# Designing a minibinder against toxin HigB-2

Target, toxin HigB-2: MITVAETAEYFRRARKLMSEEECAGLIAYLAAHPMAGDLIEGTGGLRKLRWARDGRGKSGGVRVIYFFYNEGLPLYLLTLYGKNQRENLSAAERNALAGLVNLLIRSAQK

Starting binder: NEPTVEELEEIMKEVYPKFKEEKGADVKGLSPLEEAAAFAQFAAEYYKREGDETLSYFFSLLAGVLEAPSGGFIFLRVMRKWLN

Predicted complex (target, then binder):
């Protein structure tokens, strides 16, 4: 069983962009399909999942940034953004997330 | 370049005394995990003022992880010599 952990950053953004039902659906989907998102190169294992929002039309998608290492760690929902807001993470964002990934991996290896 | 565990020790030397000076009374009585999360929030703002976007965002994310049910134990171990 895959445990999904929502970070405060993710939760804060998700509640602005999705209903509670949409959030629960995303969590259930990733718990069942933890490798569904595309790997983001150079980040040590971050993934980007494209997720459609119900009833939102062509500009309604979100990009979910998450980390899944193995079943020894929770799947971490780290952040998300609307498709119409941006295409990619900034260099600062990628570096910060990669540092966090390294910290999470080290916690799993104890 | 991403922060490393080794860089966290240097960051603690730089920032933790300032955190205790400014927030020590406010965090009295908090658990180690709660204090670590408060420190991470303080560090995020500290590096925002310093213009270090990477460290600012890193600590913002870390605060969020520490507030989640499965907070990062490795960060607490790095901090243990500083936490009461």
């Amino acid at each position: 069983m895959i445990t999904v952990a929502e970070t405060a950053e993710y939760f804060r953004r998700a509640r602005k962009l999705m209903s509670e039902e949409e959030c629960a659906g995303l969590i259930a989907y990733l718990a069942a399909h933890p490798m569904a998102g595309d790997l983001i190169e150079g980040t040590g294992g971050l993934r980007k999942l494209r997720w459609a929002r119900d009833g939102r039309g062509k500009s309604g998608g979100v990009r979910v940034i998450y980390f899944f290492y193995n079943e020894g760690l929770p799947l971490y929902l780290l952040t998300l953004y609307g498709k119409n807001q941006r295409e990619n993470l900034s260099a600062a964002e990628r570096n910060a997330l990669a540092g966090l990934v390294n910290l999470l991996i080290r916690s799993a290896q104890k | 370049n991403e922060p490393t565990v080794e860089e966290l020790e240097e960051i603690m030397k730089e920032v933790y005394p300032k955190f205790k000076e400014e927030k020590g009374a406010d965090v009295k009585g908090l658990s180690p995990l709660e204090e670590a999360a408060a420190f991470a929030q303080f560090a995020a703002e500290y590096y925002k003022r310093e213009g270090d976007e990477t460290l600012s965002y890193f600590f913002s994310l870390l605060a969020g992880v520490l507030e989640a049910p499965s907070g990062g134990f490795i960060f607490l171990r790095v901090m243990r010599k500083w936490l009461n």

All structures and outcomes here come from computation, and none has been measured in an experiment.

## Helix 3 and the N-terminal loop

Binder T54, in helix 3, rests on target N95 and A96, while binder G64 grazes target T7 and A8. Relative to the starting design, would T54F+G64H be expected to raise or lower binding?

Lower it sharply, most likely. The mutant has no reliably modelled pose. Both swaps add bulk and may crowd the interface, but their effects cannot be separated. The starting design remains the incumbent, the best so far, on which each new mutant is built.

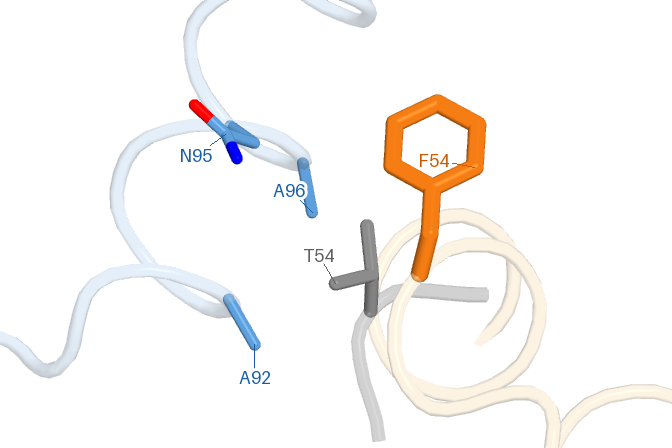
T54F beside target A92, N95 and A96, with the old side chain in gray, the new one in orange and target residues in blue. Each close-up shows one of several predicted models, with close polar atoms joined by dashes; only those that persist from model to model count as bonds in the text.

Binder N1, in the N-terminal loop, just brushes target N95, which binder T54 contacts along with target A96. Quick check on N1M+T54S: gain, loss, or wash?

A large predicted loss, with no trustworthy placement on the target. Serine lacks threonine's methyl group and may give up some packing, although the methionine could also be responsible.

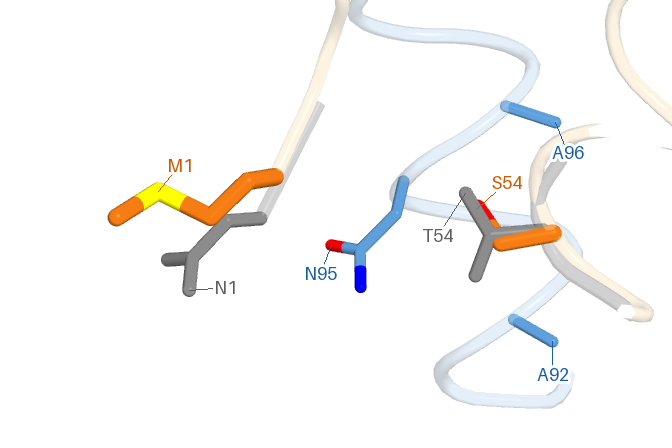
T54S and N1M with target A92, N95 and A96.

N1Y changes only that first binder residue, with its faint contact to target N95. Which bin does it belong in: stronger binder, weaker binder, or no change?

Weaker binder, by prediction. The pose is too uncertain to show what the tyrosine does, and the slight original contact does not explain the drop.

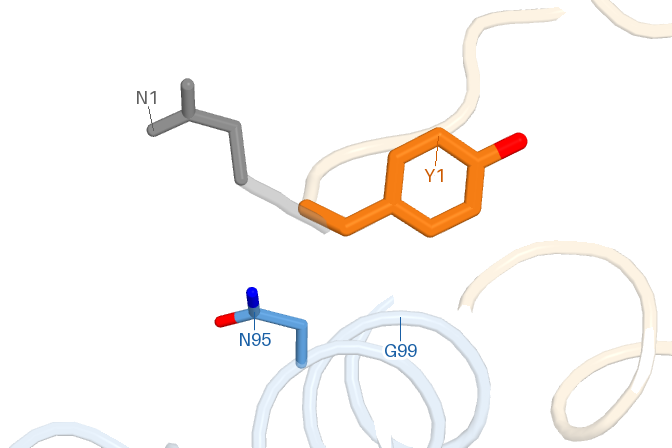
N1Y near target N95 and G99.

In helix 3, binder Y57 lies against target E93, A96 and L97, and binder V65 against target L100. Should Y57H+V65Q raise or lower binding?

Lower it a great deal, the prediction says, and no dependable pose emerges. Both swaps put more polar groups beside target leucines, which plausibly spoils nonpolar packing. Neither can be blamed alone.

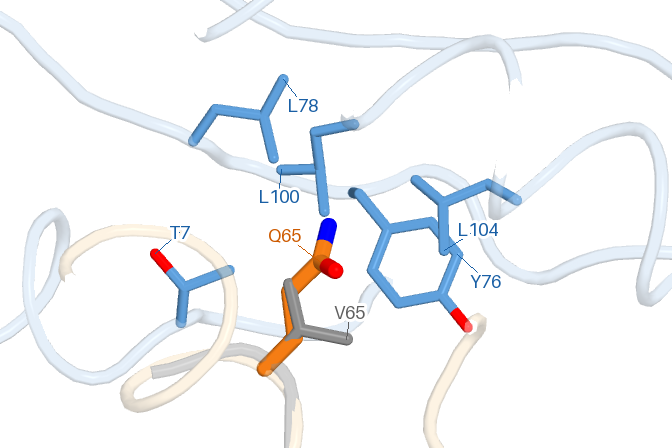
V65Q, laid onto the earlier design's pose, with target T7, Y76, L78, L100 and L104.

Binder E2, in the N-terminal loop, sits against target N95, A98 and G99. Is E2L a gain, a loss, or a wash?

A predicted loss. Leucine keeps target A98 and G99 but leaves N95. Helix 3 contacts change too: target E9 trades binder L61 for binder Y57, and binder F58 reaches target L103. A bulky, branched side chain may sit awkwardly on the shallow surface that alanine and glycine offer.

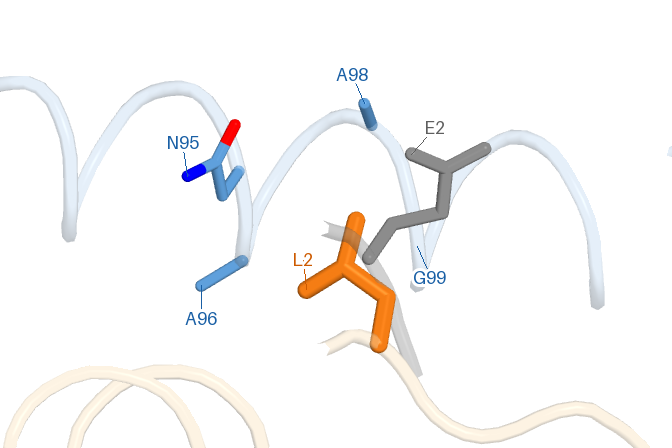
E2L with target N95, A96, A98 and G99.

## The rim and centre of the interface

Binder K81, in helix 4, has no lasting contact with the target. Does K81E sort as a stronger binder, a weaker binder, or no change?

A much stronger binder, as computed, and it becomes the incumbent. The glutamate has no lasting contact in this model either, so direct contacts do not explain the gain. Longer-range electrostatics might: helix 4 lies near the target stretch bearing R106 and K110, where a negative charge should be more welcome than a positive one.

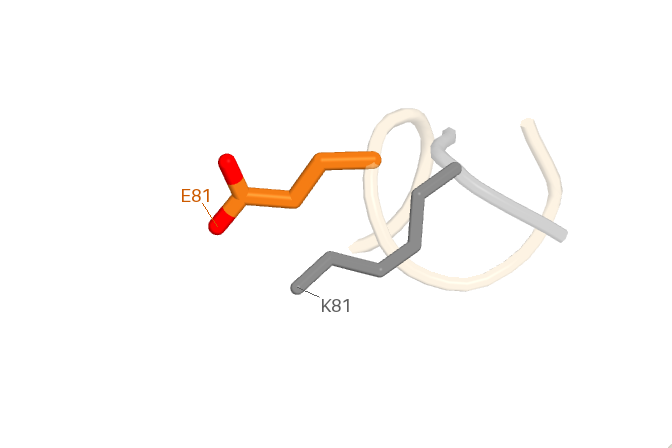
K81E, with the old binder laid onto the new pose and no target residue near enough to draw.

Binder L61, in helix 3, nestles among target E9, A96, L97 and L100. Relative to the incumbent, would L61W be expected to raise or lower binding?

Lower it greatly, most likely. The mutant cannot be placed with confidence. Leucine is already well surrounded, so tryptophan's rigid double ring probably needs more room than this site provides.

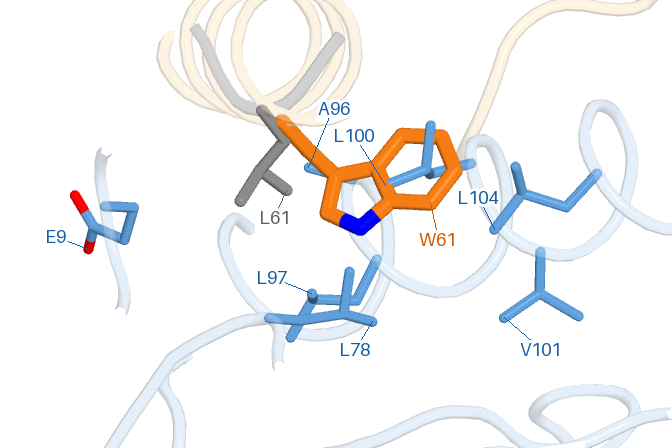
L61W, laid onto the earlier design's pose, among target E9, L78, A96, L97 and L100.

E2A trims the binder glutamate that meets target N95, A98 and G99. Gain, loss, or wash?

A predicted gain, and E2A joins K81E in the incumbent. Alanine touches target N95 and A98. Elsewhere, binder E6 forms a salt bridge with target R106, and binder I74 gains contact with target L103. Since leucine fares poorly here, small size probably matters more than simply removing the charge, perhaps by letting the loop settle against the target helix.

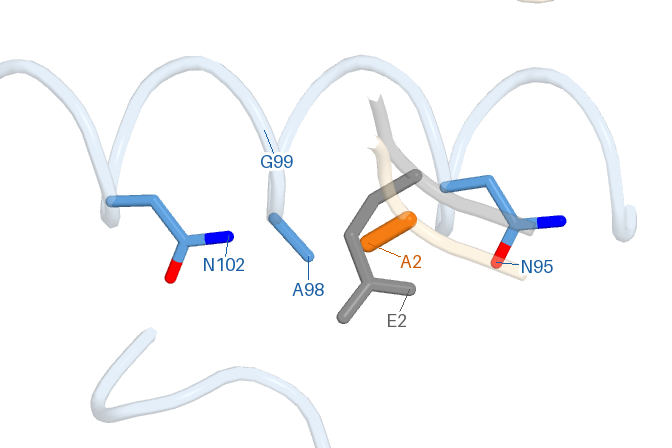
E2A with target N95, A98, G99 and N102.

Binder A2 now contacts target N95 and A98, while binder L8, in helix 1, skims target G99. Where does A2R+L8R go: stronger, weaker, or no change?

Far weaker, by prediction. Binder R2 leans on target N102 and hydrogen-bonds to it, but both new arginines lie near the positive target R106. Binder P3 loses its contact with target G99 and its backbone hydrogen bond to target N102, and binder V5 also leaves N102. Repulsion and bulk may dislodge this segment, with each swap's share unknown.

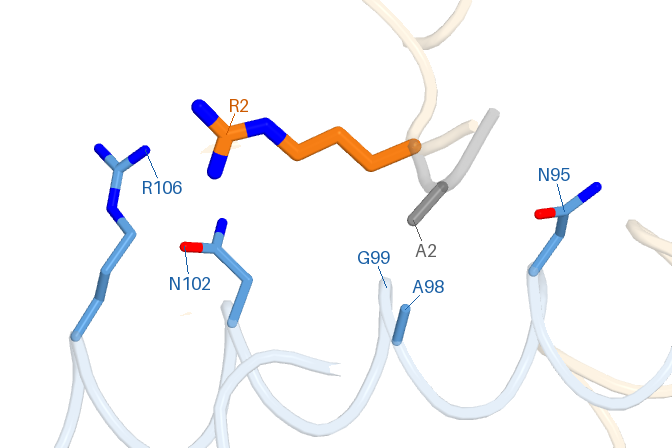
A2R with target N95, A98, N102 and R106.

Binder F73, in helix 4, presses against target L73 and S107. Is F73E likely to raise or lower binding?

It is predicted to lower it. The glutamate finds no steady partner, the salt bridge from binder E6 to target R106 disappears, and binder I74 parts from target L103. Negative charge on helix 4 seems a poor trade when it replaces a ring covering a target leucine.

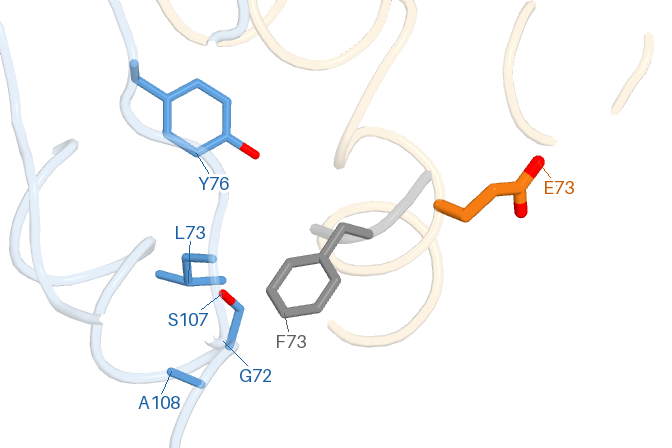
F73E near target L73, Y76 and S107.

## Along the target helix

Binder A2 meets target N95 and A98, and binder F58, in helix 3, covers target A96, G99 and L100. Quick check on A2S+F58L: gain, loss, or wash?

A predicted wash, so the incumbent stays. Serine keeps alanine's contacts, consistent with a preference for small residues. Leucine holds target A96 and G99 but not L100, which also loses binder V65 while gaining binder L61 and L62. The latter reaches target L103 as well. Binder P3 leaves target G99, and binder E6 loses its salt bridge. The repacking may roughly offset these losses.

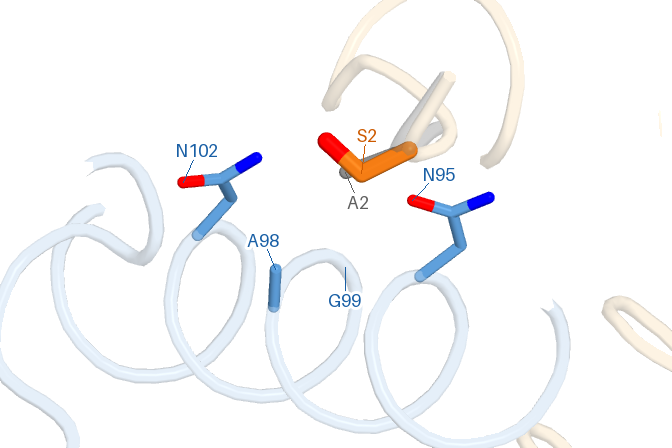
A2S with target N95, A98, G99 and N102.

T54L replaces the binder threonine resting on target N95 and A96. Stronger binder, weaker binder, or no change?

Essentially no change is predicted, and the swap is not kept. Leucine touches the same two residues. Threonine's hydroxyl therefore seems dispensable, while the extra nonpolar bulk finds no new partner.

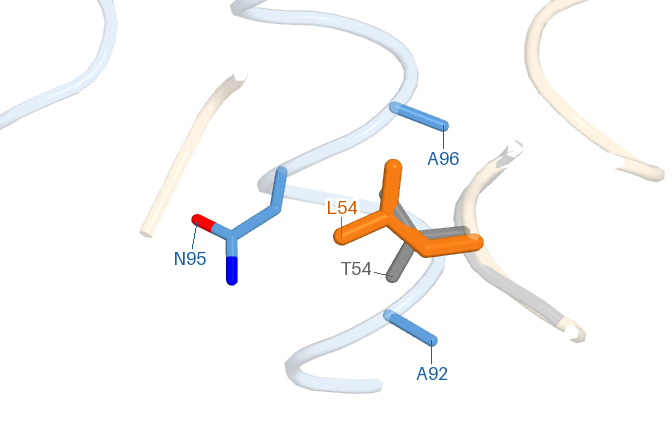
T54L with target A92, N95 and A96.

## Around the target's strands

Binder S70, in the loop before helix 4, lightly brushes target A5, P74 and Y76. Binder I74, within that helix, contacts target L103 and L104. Would S70G+I74P be expected to raise or lower binding?

Raise it, most likely, and both swaps enter the incumbent. The glycine only grazes target P74, while the new proline lies on target L73 and L104. Binder G71 gains a backbone hydrogen bond to target Y76, binder F75 settles against that tyrosine, and binder L62 meets target L100, although binder E6 loses its salt bridge. Glycine's flexibility and proline's constraint may together shape the turn to fit the strand, but neither is tested alone.

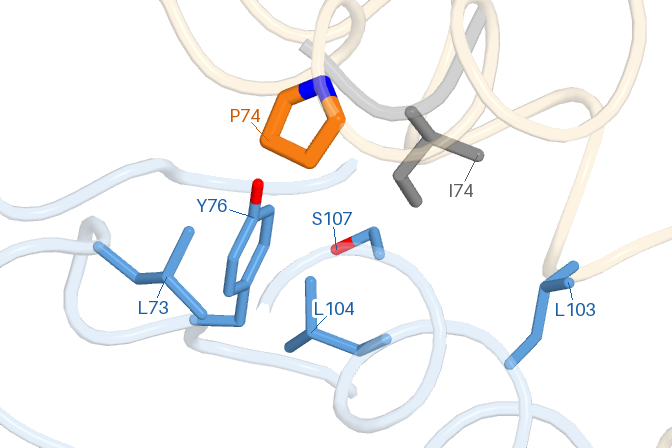
I74P with target L73, Y76, L103, L104 and S107.

Binder Y57 hydrogen-bonds to target E9 and lies against target E9, E93 and A96. Does Y57I bring a gain, a loss, or a wash?

A wash, as modelled, and tyrosine stays. Isoleucine contacts target A92, E93 and A96, binder L61 picks up target E9, and binder A2 loses a backbone hydrogen bond to target N95. Rearranged packing apparently makes up for the missing hydrogen bonds.

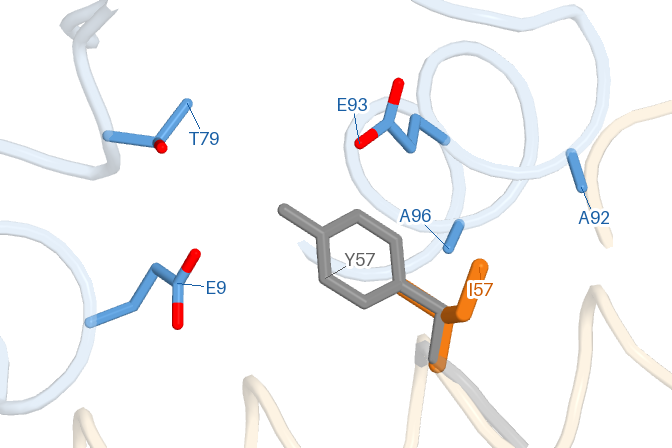
Y57I with target E9, A92, E93 and A96.

Binder T54 still rests on target N95 and A96, and binder L61 on target A96 and L97. Which bin takes T54S+L61K: stronger, weaker, or no change?

Much weaker, by prediction, with no credible pose. Burying lysine's charge among target leucines is a likely cost, even with target E9 nearby. However, both mutants containing T54S fare badly, so serine may contribute.

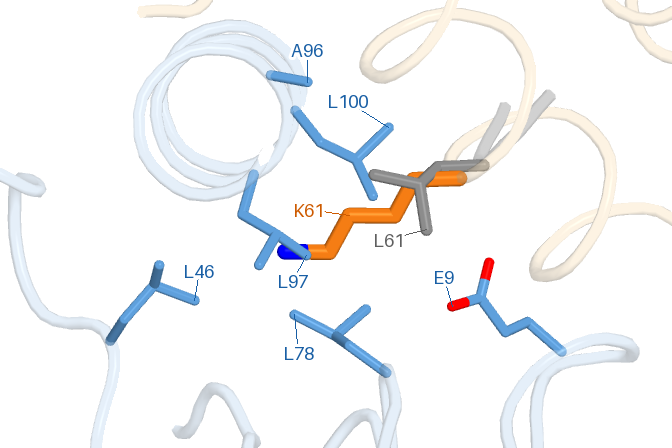
L61K, laid onto the earlier design's pose, among target E9, L78, A96, L97 and L100.

Binder L61 contacts target A96 and L97, while binder F75, in helix 4, spans target Y76, L100, L103 and L104. Should L61M+F75V raise or lower binding?

Raise it, according to the prediction, and both swaps are carried forward. Methionine reaches target T7, E9, L78 and L97, and valine keeps target L103 and L104. Binder Y57 gains target L97, and binder V65 shifts from target T7 to Y76. Binder L62 leaves target L100, and binder A2 loses its hydrogen bond to target N95. Flexible methionine may fit where tryptophan cannot, and valine may free up room, so the credit belongs to the pair.

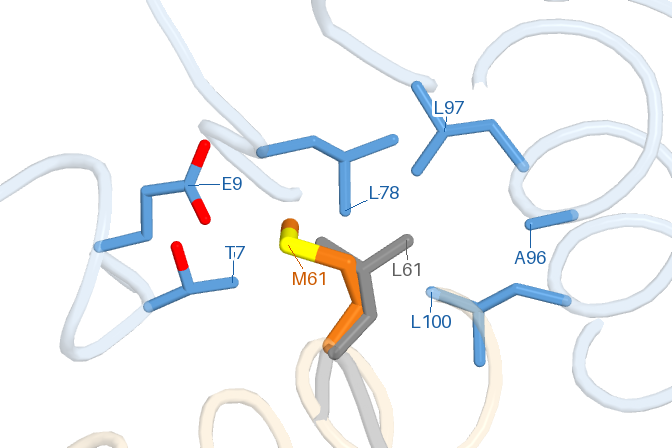
L61M with target T7, E9, L78 and L97.

## Helix 1

Binder L8 makes only glancing contact with target G99 and L103. Is L8E a gain, a loss, or a wash?

A large predicted loss. The glutamate forms a salt bridge with target R106, yet binder P3 loses both target G99 and its hydrogen bond to target N102, and binder V5 leaves N102 too. The same contacts vanish with A2R+L8R, suggesting that leucine helps position the N-terminal segment in a way that neither charge can.

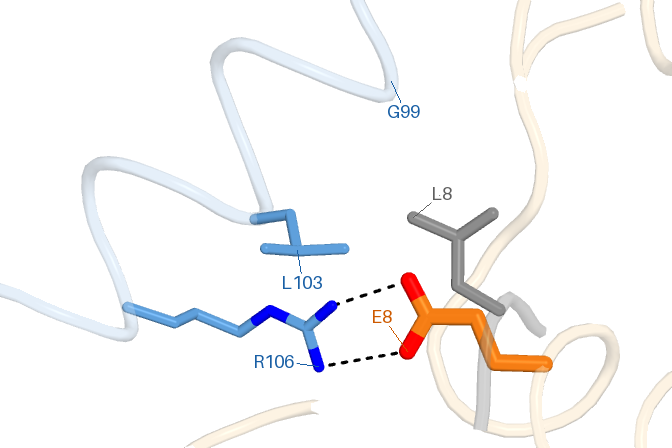
L8E with target G99, L103 and R106.

## What HigB-2 wants from a binder

The top-ranked design carries E2A+L61M+S70G+I74P+F75V+K81E and is predicted to bind far better than the start.

Its sequence: NAPTVEELEEIMKEVYPKFKEEKGADVKGLSPLEEAAAFAQFAAEYYKREGDETLSYFFSMLAGVLEAPGGGFPVLRVMREWLN

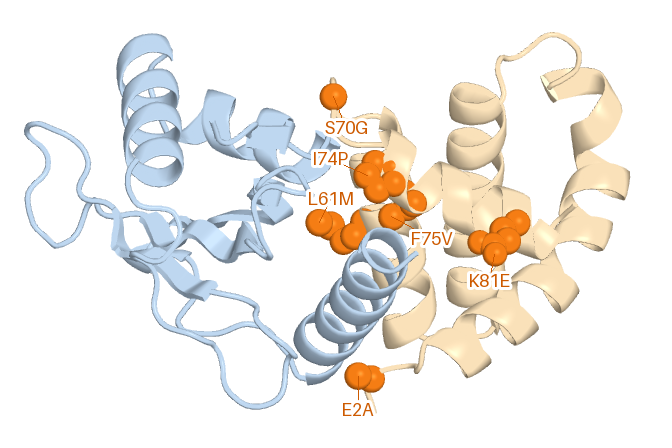
The whole final complex, with the target in pale blue, the binder in pale orange and side chains that differ from the start as orange spheres.

The predictions favor a largely nonpolar face on binder helix 3, where T54, Y57, F58, M61 and V65 cover the target helix around A96, L97 and L100 and reach the adjoining strands. Binder position 61 suits a flexible, uncharged side chain. Leucine at 54 and isoleucine at 57 are tolerated, as is leucine at 58 alongside A2S.

At the binder's N-terminus, they favor a small residue at 2 and leucine at 8, with P3 and V5 held against target N102. On the other flank, binder G70 and P74 together accompany a backbone hydrogen bond to target Y76, while binder V75, V78 and W82 cover target L103. Glutamate at binder position 81 gives the one large predicted gain, and in the final model it forms a salt bridge with target R106.

They argue against tyrosine at binder position 1, bulk at 2, a large ring or probably a charge at 61, a more polar pair at 57 and 65, and charge in place of L8 or F73. Even a new salt bridge can be a poor bargain if it costs the surrounding packing and backbone hydrogen bonds.